The target, a DUF3768 domain-containing protein from Phyllobacteriaceae, posed a problem of mixed chemistry. Its site set aliphatic and aromatic side chains among acidic and basic ones, so a binder had to cover nonpolar surface while accommodating the charges around it.

Target sequence: MLDENLVKIRQLNDDLRIRRLGGTIVITAGIAGLGASAVTKTIAAIAAFDAFTPENDPNGEHDCAVMTVDGVKIIWKIDYYDLKRQFLSPDASDRNVTSRVMTVMRADEY

Starting binder, a 124-residue nanobody (VHH): EVQLVESGGGLVQPGGSLRLSCAASGFTLRPIDIIGWVRRAPGKGEELVARISLAIGETSYADSVKGRFTISADISKNTAYLQMNSLRVEDTAVYYCAKLETRPLLGRIEEIYWGQGTLVTVSS

Structure prediction before any mutation:
């Protein structure tokens, strides 16, 4: 039986990753250094990612993954902050109290 | 309650072996998580002796334990391990397991989850 809060968190994470809605996407210097074309391709590949498994996503949140884009191993990770971005969100399922941020980085920067 | 529970410490003679366990409770270890072992001996500061990045499949060790200690993890058992071989008196310490939380956007020092620790005593 799916937890209602889990379903909301997953949908909010997917909205950010796939549709770029409801949060902020940031890239690290390592990703920016790949060049503008590679960055665009990487963001598109992250949006298309669907290889979630019980092993890599045991909570079902769709909040992070490791993947390879054109031979470069990258990590993307969504964090749930409070609105002031000082602490973790008090309720990751509630967009009114959450600042949702996806960070895209090279795996060797992690 | 979210915690890491260490076990497997004890008294061992020099040259002996111990295997420490770090069981996650209240959360599930993911391949992206970073797990480390830190030790604190009396009169000394903390030393990160080993860490594992499961998603990258990389490990690192302090020079003092290289070749003798091996860190590993079994996600299906929600547990990380530290195999300690060829133990020396100077390895005597309380060993703590830690989960590293990375918040790269904020540039903040990461929260580290500590358990109670497990005492390893190496003595003749």
């Amino acid at each position: 039986m799916l937890d209602e809060n889990l379903v909301k968190i997953r949908q909010l994470n997917d909205d950010l990753r796939i549709r770029r809605l409801g949060g902020t996407i940031v890239i690290t210097a390592g990703i920016a250094g790949l060049g503008a074309s590679a960055v665009t391709k990487t963001i598109a590949a992250i949006a298309a990612f669907d290889a979630f498994t019980p092993e890599n996503d045991p909570n079902g949140e769709h909040d992070c993954a490791v993947m390879t884009v054109d031979g470069v191993k990258i990590i993307w990770k969504i964090d749930y902050y409070d609105l002031k971005r000082q602490f973790l969100s008090p309720d990751a399922s509630d967009r009114n109290v959450t600042s949702r941020v996806m960070t895209v980085m090279r795996a060797d920067e992690y | 309650e979210v915690q890491l529970v260490e076990s497997g410490g004890g008294l061992v003679q020099p040259g002996g072996s111990l295997r420490l366990s770090c069981a996650a409770s209240g959360f599930t270890l993911r391949p992206i998580d970073i797990i480390g072992w830190v030790r604190r001996a009396p009169g000394k500061g903390e030393e990160l002796v080993a860490r594992i990045s499961l998603a990258i499949g990389e490990t690192s060790y302090a020079d003092s334990v290289k070749g003798r200690f091996t860190i590993s993890a079994d996600i299906s058992k929600n547990t990380a391990y530290l195999q300690m071989n060829s133990l020396r008196v100077e390895d005597t310490a309380v060993y703590y397991c830690a989960k590293l939380e990375t918040r790269p956007l904020l540039g903040r020092i990461e929260e580290i989850y500590w358990g109670q620790g497990t005492l390893v005593t190496v003595s003749s």

Nothing was measured in the lab: every structure and outcome was computed. Residues were numbered sequentially along each chain, not by an antibody scheme, and all replacements were in the binder.

## Trial 1: position 58

p.Glu58Leu vs. the starting design (predicted binding): advantage to the variant. The start could not be placed reliably on the target, whereas the variant settled with Leu58, in CDR2, just grazing target Asp108 and Tyr110. Removing a negative charge near Asp108 probably mattered more than this light contact. The variant became the running best.

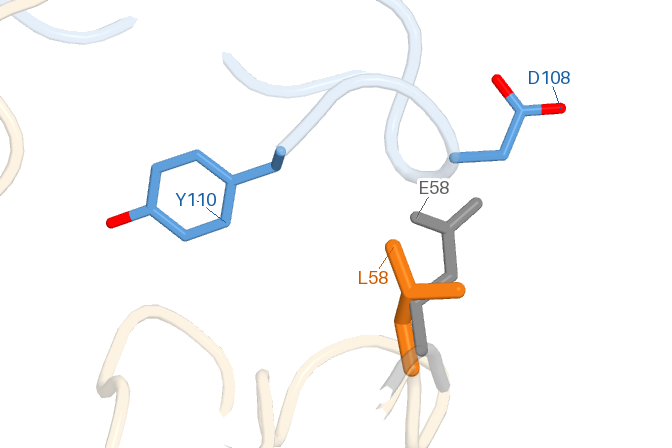
p.Glu58Leu by target Asp108 and Tyr110 (blue), with the old side chain gray, the new one orange, and the old binder laid onto the new pose. The close-ups each come from a single predicted structure, whose polar contacts are dashed; the description keeps to bonds found in a majority of the models.

## Trial 2: position 105

With p.Leu105Phe, the binder was expected to bind about as tightly. In CDR3, leucine lay against target Tyr81 and Arg85, and phenylalanine also reached Val26 and Val101. The wider contact brought no evident benefit, so leucine stayed.

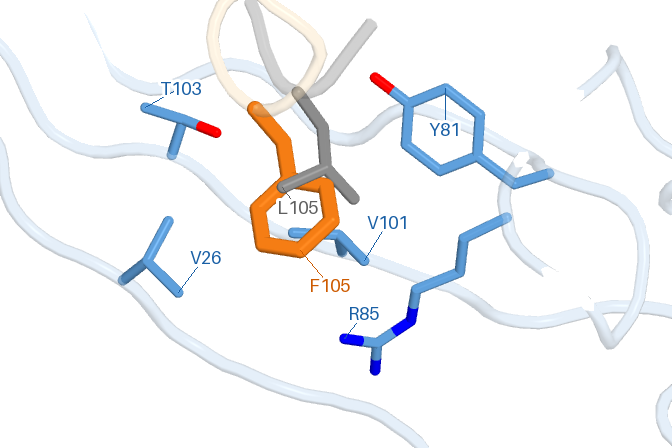
p.Leu105Phe among target Val26, Tyr81, Arg85 and Val101.

## Trial 3: position 108

Provided p.Arg108Asp was present, the binder's hold was predicted to loosen. Arg108 in CDR3 had hydrogen-bonded to the backbone of target Gln86, and the variant had no dependable placement. Aspartate, short and unable to donate that bond, was presumably a poor substitute.

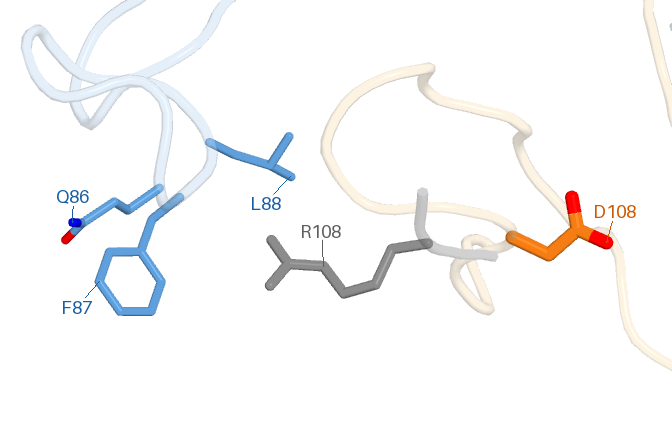
p.Arg108Asp near target Gln86, Phe87 and Leu88.

## Trial 4: position 104

In this model, p.Pro104Ala appeared to leave the binder worse at binding. Pro104 had rested on target Thr103, and with alanine the binding mode became uncertain. The proline ring may have both supplied contact and held CDR3 in shape.

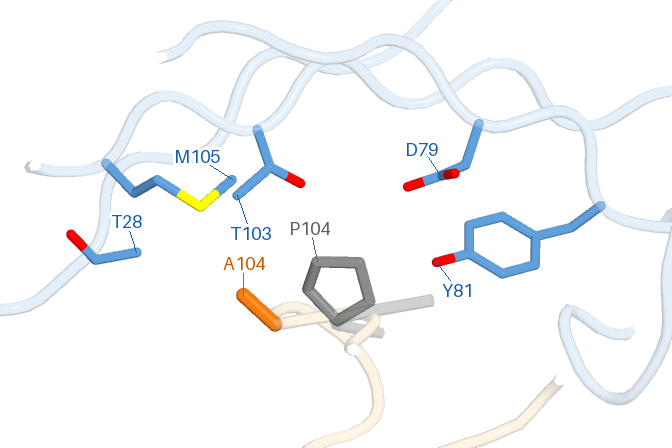
p.Pro104Ala with target Asp79, Tyr81 and Thr103.

## Trial 5: positions 34 and 51

p.Ile34Met with p.Arg51Gln vs. the running best (predicted binding): a large advantage to the running best. Ile34 in CDR1 had pressed against the target's terminal Tyr110, while Arg51 in CDR2 hydrogen-bonded to its backbone. No convincing complex emerged for the variant. The grip on Tyr110 was probably disturbed, though neither replacement could be singled out.

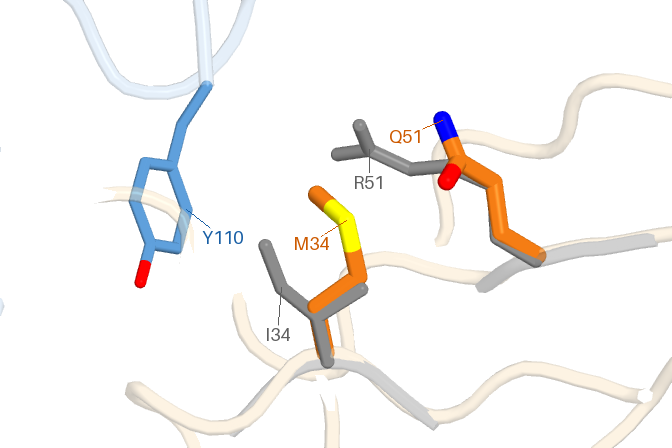
p.Ile34Met and p.Arg51Gln by target Tyr110, overlaid on the earlier pose.

## Trial 6: positions 103 and 105

With p.Arg103Tyr and p.Leu105Glu, the binder was expected to bind more tightly. In CDR3, Arg103 had formed a salt bridge with target Asp79 and touched Tyr81 and Leu88, but sat near the like charge of Lys77. Neutral Tyr103 lay against target Asp79 and Leu88 without that repulsion.

Binder Glu105 kept leucine's contacts and added packing with target Val101, a backbone hydrogen bond to Tyr81 and a salt bridge to Arg85. Binder Leu106 also reached target Leu88. Better charge matching was a plausible cause, but the credit could not be divided. Both replacements were carried forward.

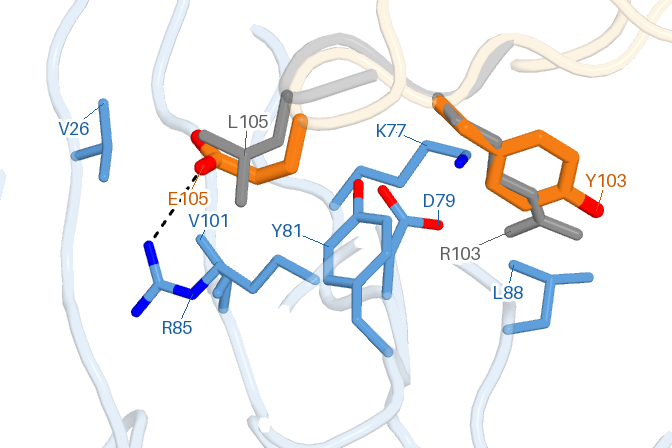
p.Arg103Tyr and p.Leu105Glu among target Lys77, Asp79, Tyr81, Arg85 and Leu88.

## Trial 7: positions 56 and 104

With p.Ile56Leu and p.Pro104Gly present, the modelled hold loosened greatly. Ile56 in CDR2 had contacted target Ala107 and Asp108, and Pro104 had met target Thr103. The variant could not be positioned reliably. Losing proline again was a likely contributor, while the effect of leucine's different branching remained unresolved.

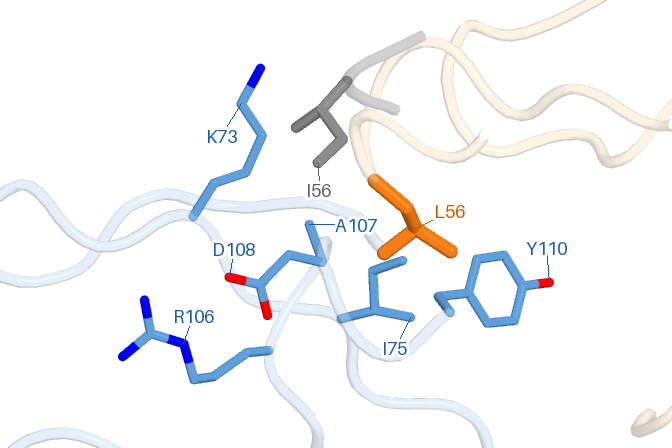
p.Ile56Leu near target Ala107 and Asp108, overlaid on the earlier pose.

## Trial 8: position 102

In this model, p.Thr102Ile appeared to make binding worse. This CDR3 residue kept its backbone hydrogen bond to target Lys77 and gained contact with Tyr110, but binder Ser53 lost its own contact with that tyrosine. The larger side chain may have upset the fit around the ring.

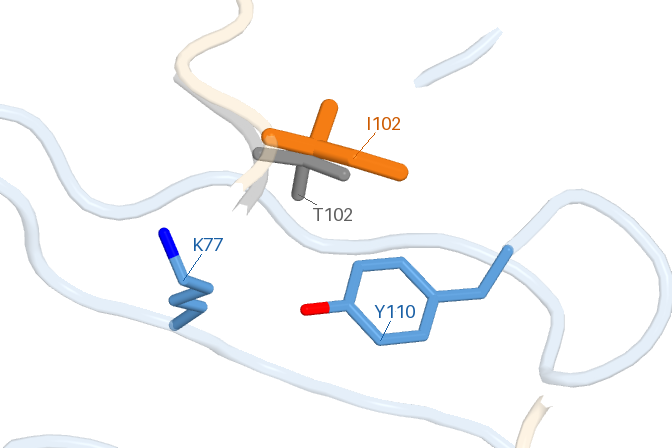
p.Thr102Ile beside target Lys77 and Tyr110.

## Trial 9: position 34

p.Ile34Val vs. the running best (predicted binding): a large advantage to the running best. Valine still touched target Tyr110, but other CDR1 contacts changed. Binder Arg30 lost its hydrogen bond and packing with target Asn56, which binder Pro31 now touched, and binder Ile32 traded target Val66 for Lys77. Isoleucine's extra carbon apparently helped seat the loop.

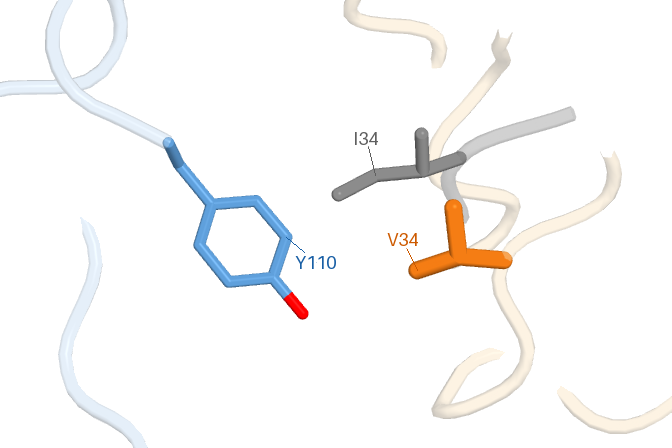
p.Ile34Val beside target Tyr110.

## Trial 10: positions 32 and 58

With p.Ile32Tyr and p.Leu58Lys, the binder was expected to bind far less tightly. Ile32 in CDR1 had nestled among target Cys64, Val66, Ile75 and Tyr110, with a backbone hydrogen bond to Tyr110, while Leu58 leaned on target Asp108. The variant gave no trustworthy arrangement. Tyrosine may have been too bulky for that nonpolar cluster, although lysine could also have contributed.

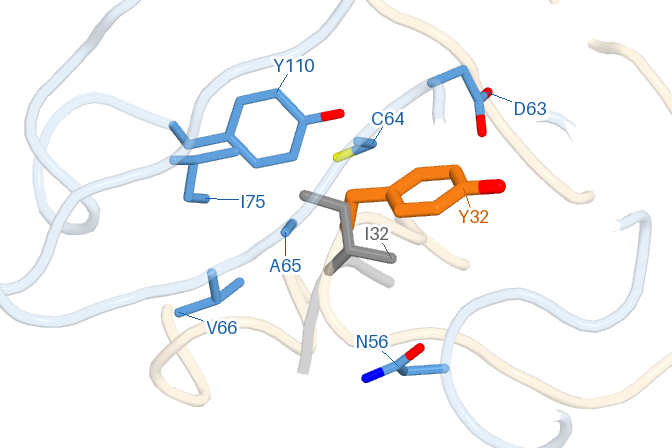
p.Ile32Tyr among target Cys64, Val66, Ile75 and Tyr110.

## Trial 11: positions 58 and 102

Once p.Leu58Glu and p.Thr102Pro were present, the predicted hold loosened sharply. No clear binding mode remained. Glutamate restored an acid where leucine had touched target Asp108, and proline, rigid and lacking an amide hydrogen, may have disrupted Thr102's backbone bond to target Lys77. Either could have been responsible.

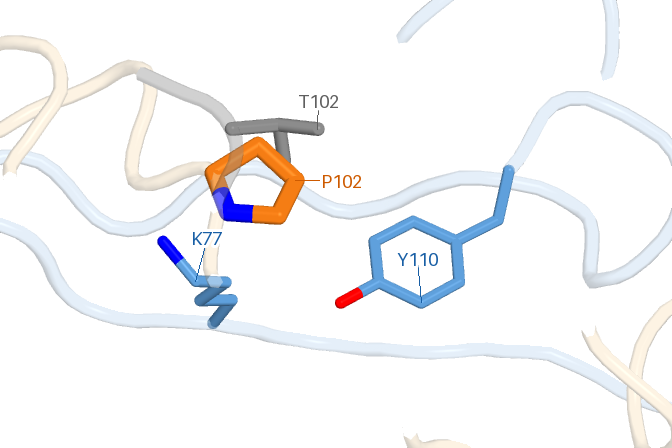
p.Thr102Pro by target Lys77 and Tyr110, overlaid on the earlier pose.

## Trial 12: position 111

In this model, p.Glu111Val appeared to leave the binder better at binding. Neither side chain at this CDR3 position touched the target consistently, but binder Ser53 gained a hydrogen bond to the backbone of target Tyr110. The effect seemed indirect, by a route the contacts did not reveal. Val111 was carried forward.

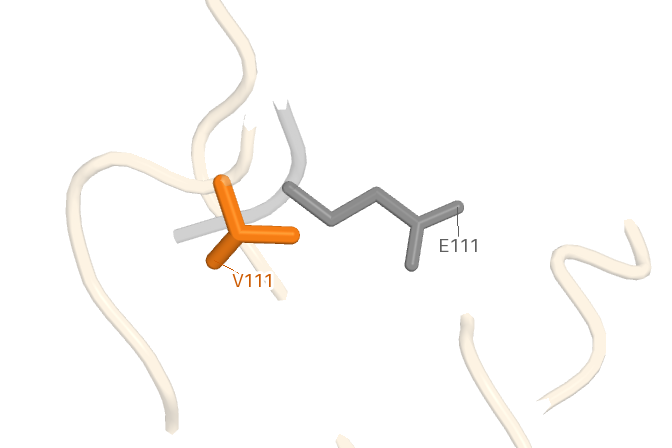
p.Glu111Val, with no target residue near enough to draw.

## Trial 13: position 106

p.Leu106His vs. the running best (predicted binding): a large advantage to the running best. Leu106 in CDR3 had lain against target Tyr81, Gln86 and Phe87, whereas histidine found no lasting contact and the binder shifted. Its Arg30 left target Asn56 for a salt bridge with Asp63, its Pro31 left target Val66, and its Ile56 reached target Ile75 and Tyr110. The more polar histidine probably suited the largely aromatic patch poorly.

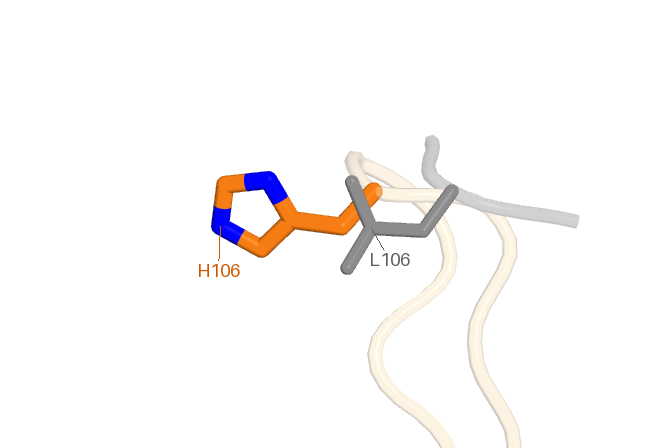
p.Leu106His, with the old binder laid onto the new pose and no target residue near enough to draw.

## Trial 14: position 53

With p.Ser53Pro, the binder was expected to bind less tightly. In CDR2, proline kept serine's packing against target Tyr110 but lost the hydrogen bond to its backbone. Binder Arg30 and Pro31 also parted from target Asn56 and Val66, respectively, suggesting that the disturbance spread to CDR1.

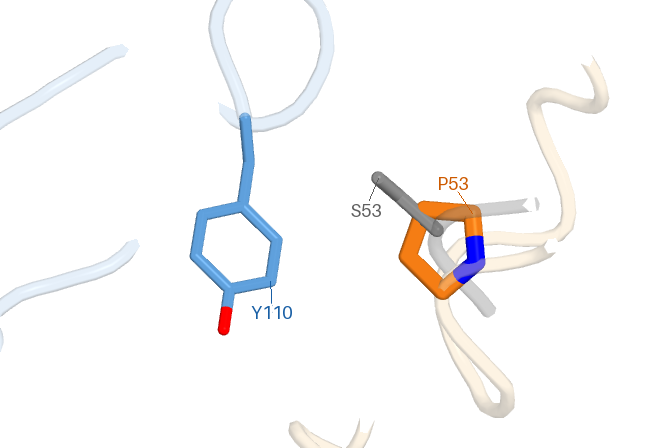
p.Ser53Pro beside target Tyr110.

## Trial 15: position 106

Provided p.Leu106Gly was present, the hold was predicted to loosen greatly. Glycine had no side chain to cover target Tyr81, Gln86 and Phe87, and the binder's placement became unreliable. Together with the histidine result, this suggested that leucine served as a nonpolar anchor.

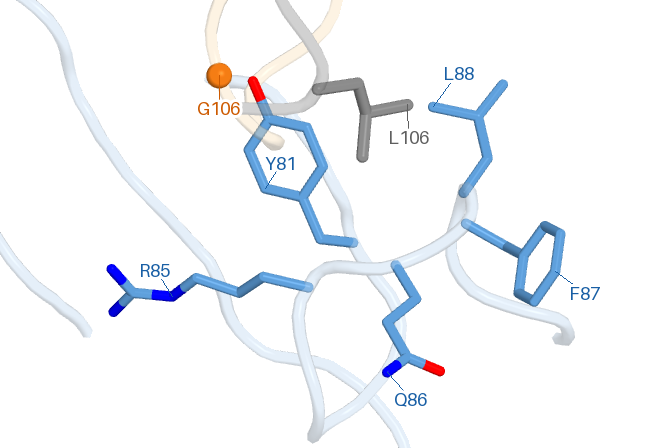
p.Leu106Gly by target Tyr81, Gln86 and Phe87, overlaid on the earlier pose.

## Trial 16: position 103

In this model, p.Tyr103Trp appeared to leave the binder far worse at binding. Tyrosine had fitted against target Asp79 and Leu88, but tryptophan yielded no credible complex. Its rigid double ring may have been too broad for a space that had accepted tyrosine and flexible arginine.

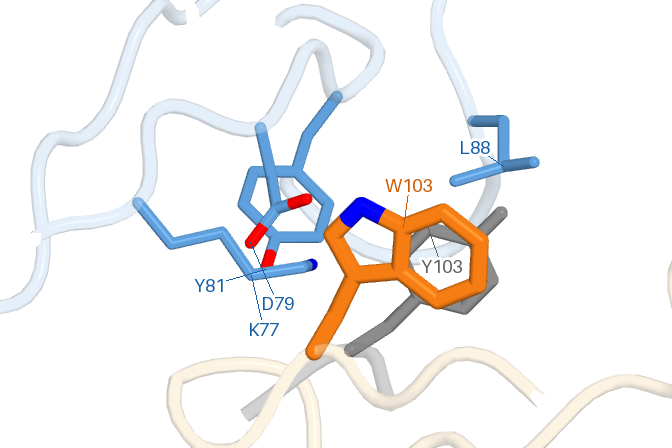
p.Tyr103Trp by target Asp79 and Leu88, overlaid on the earlier pose.

## Trial 17: position 53

p.Ser53Phe vs. the running best (predicted binding): a large advantage to the running best. Phenylalanine touched target Ile75, Ala107 and Tyr110, and binder Ile56 reached target Lys73. However, the hydrogen bonds from binder positions 53 and 32 to target Tyr110 disappeared, as did that from binder Arg30 to target Asn56, and binder Pro31 left target Val66. The ring's bulk probably displaced its neighbours.

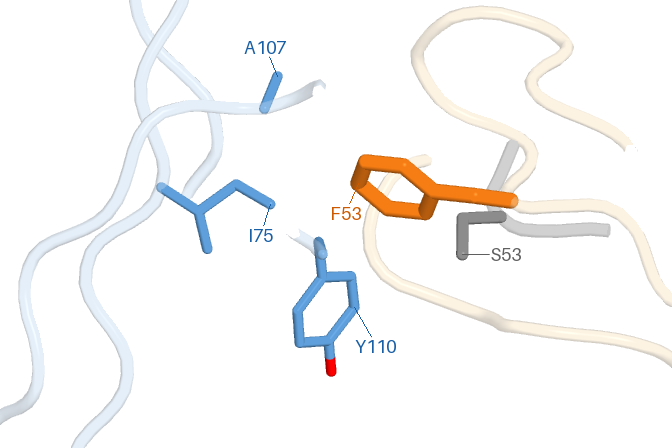
p.Ser53Phe among target Ile75, Ala107 and Tyr110.

## The resulting design

The overall best came from trial 12 and carried p.Glu58Leu, p.Arg103Tyr, p.Leu105Glu and p.Glu111Val. It was predicted to bind far better than the start, with moderate confidence in its interface.

Final sequence: EVQLVESGGGLVQPGGSLRLSCAASGFTLRPIDIIGWVRRAPGKGEELVARISLAIGLTSYADSVKGRFTISADISKNTAYLQMNSLRVEDTAVYYCAKLETYPELGRIEVIYWGQGTLVTVSS

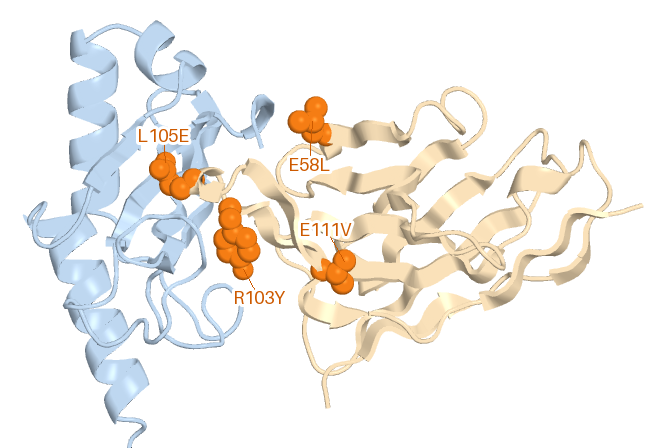
The whole final complex, with the target pale blue, the binder pale orange and side chains that differ from the start as orange spheres.

The predictions favored a close fit around target Tyr110, with isoleucines at binder positions 32 and 34 and hydrogen bonds from Arg51 and a small Ser53. Nearby, binder Arg30 held target Asn56, and nonpolar Ile56 and Leu58 rested on target Asp108.

In CDR3, they favored Thr102, Tyr103, a rigid Pro104, a nonpolar Leu106 and Arg108, with valine preferred to glutamate at 111. Binder Glu101 and Glu105 paired with target Lys77 and Arg85, respectively, though neither salt bridge was tested alone.

They argued against acids at binder positions 58 and 108, smaller side chains at 34, 104 and 106, histidine at 106, proline at 53, and added bulk at 53, 102 or 103. Extra packing did not pay when it displaced the existing contacts with target Tyr110.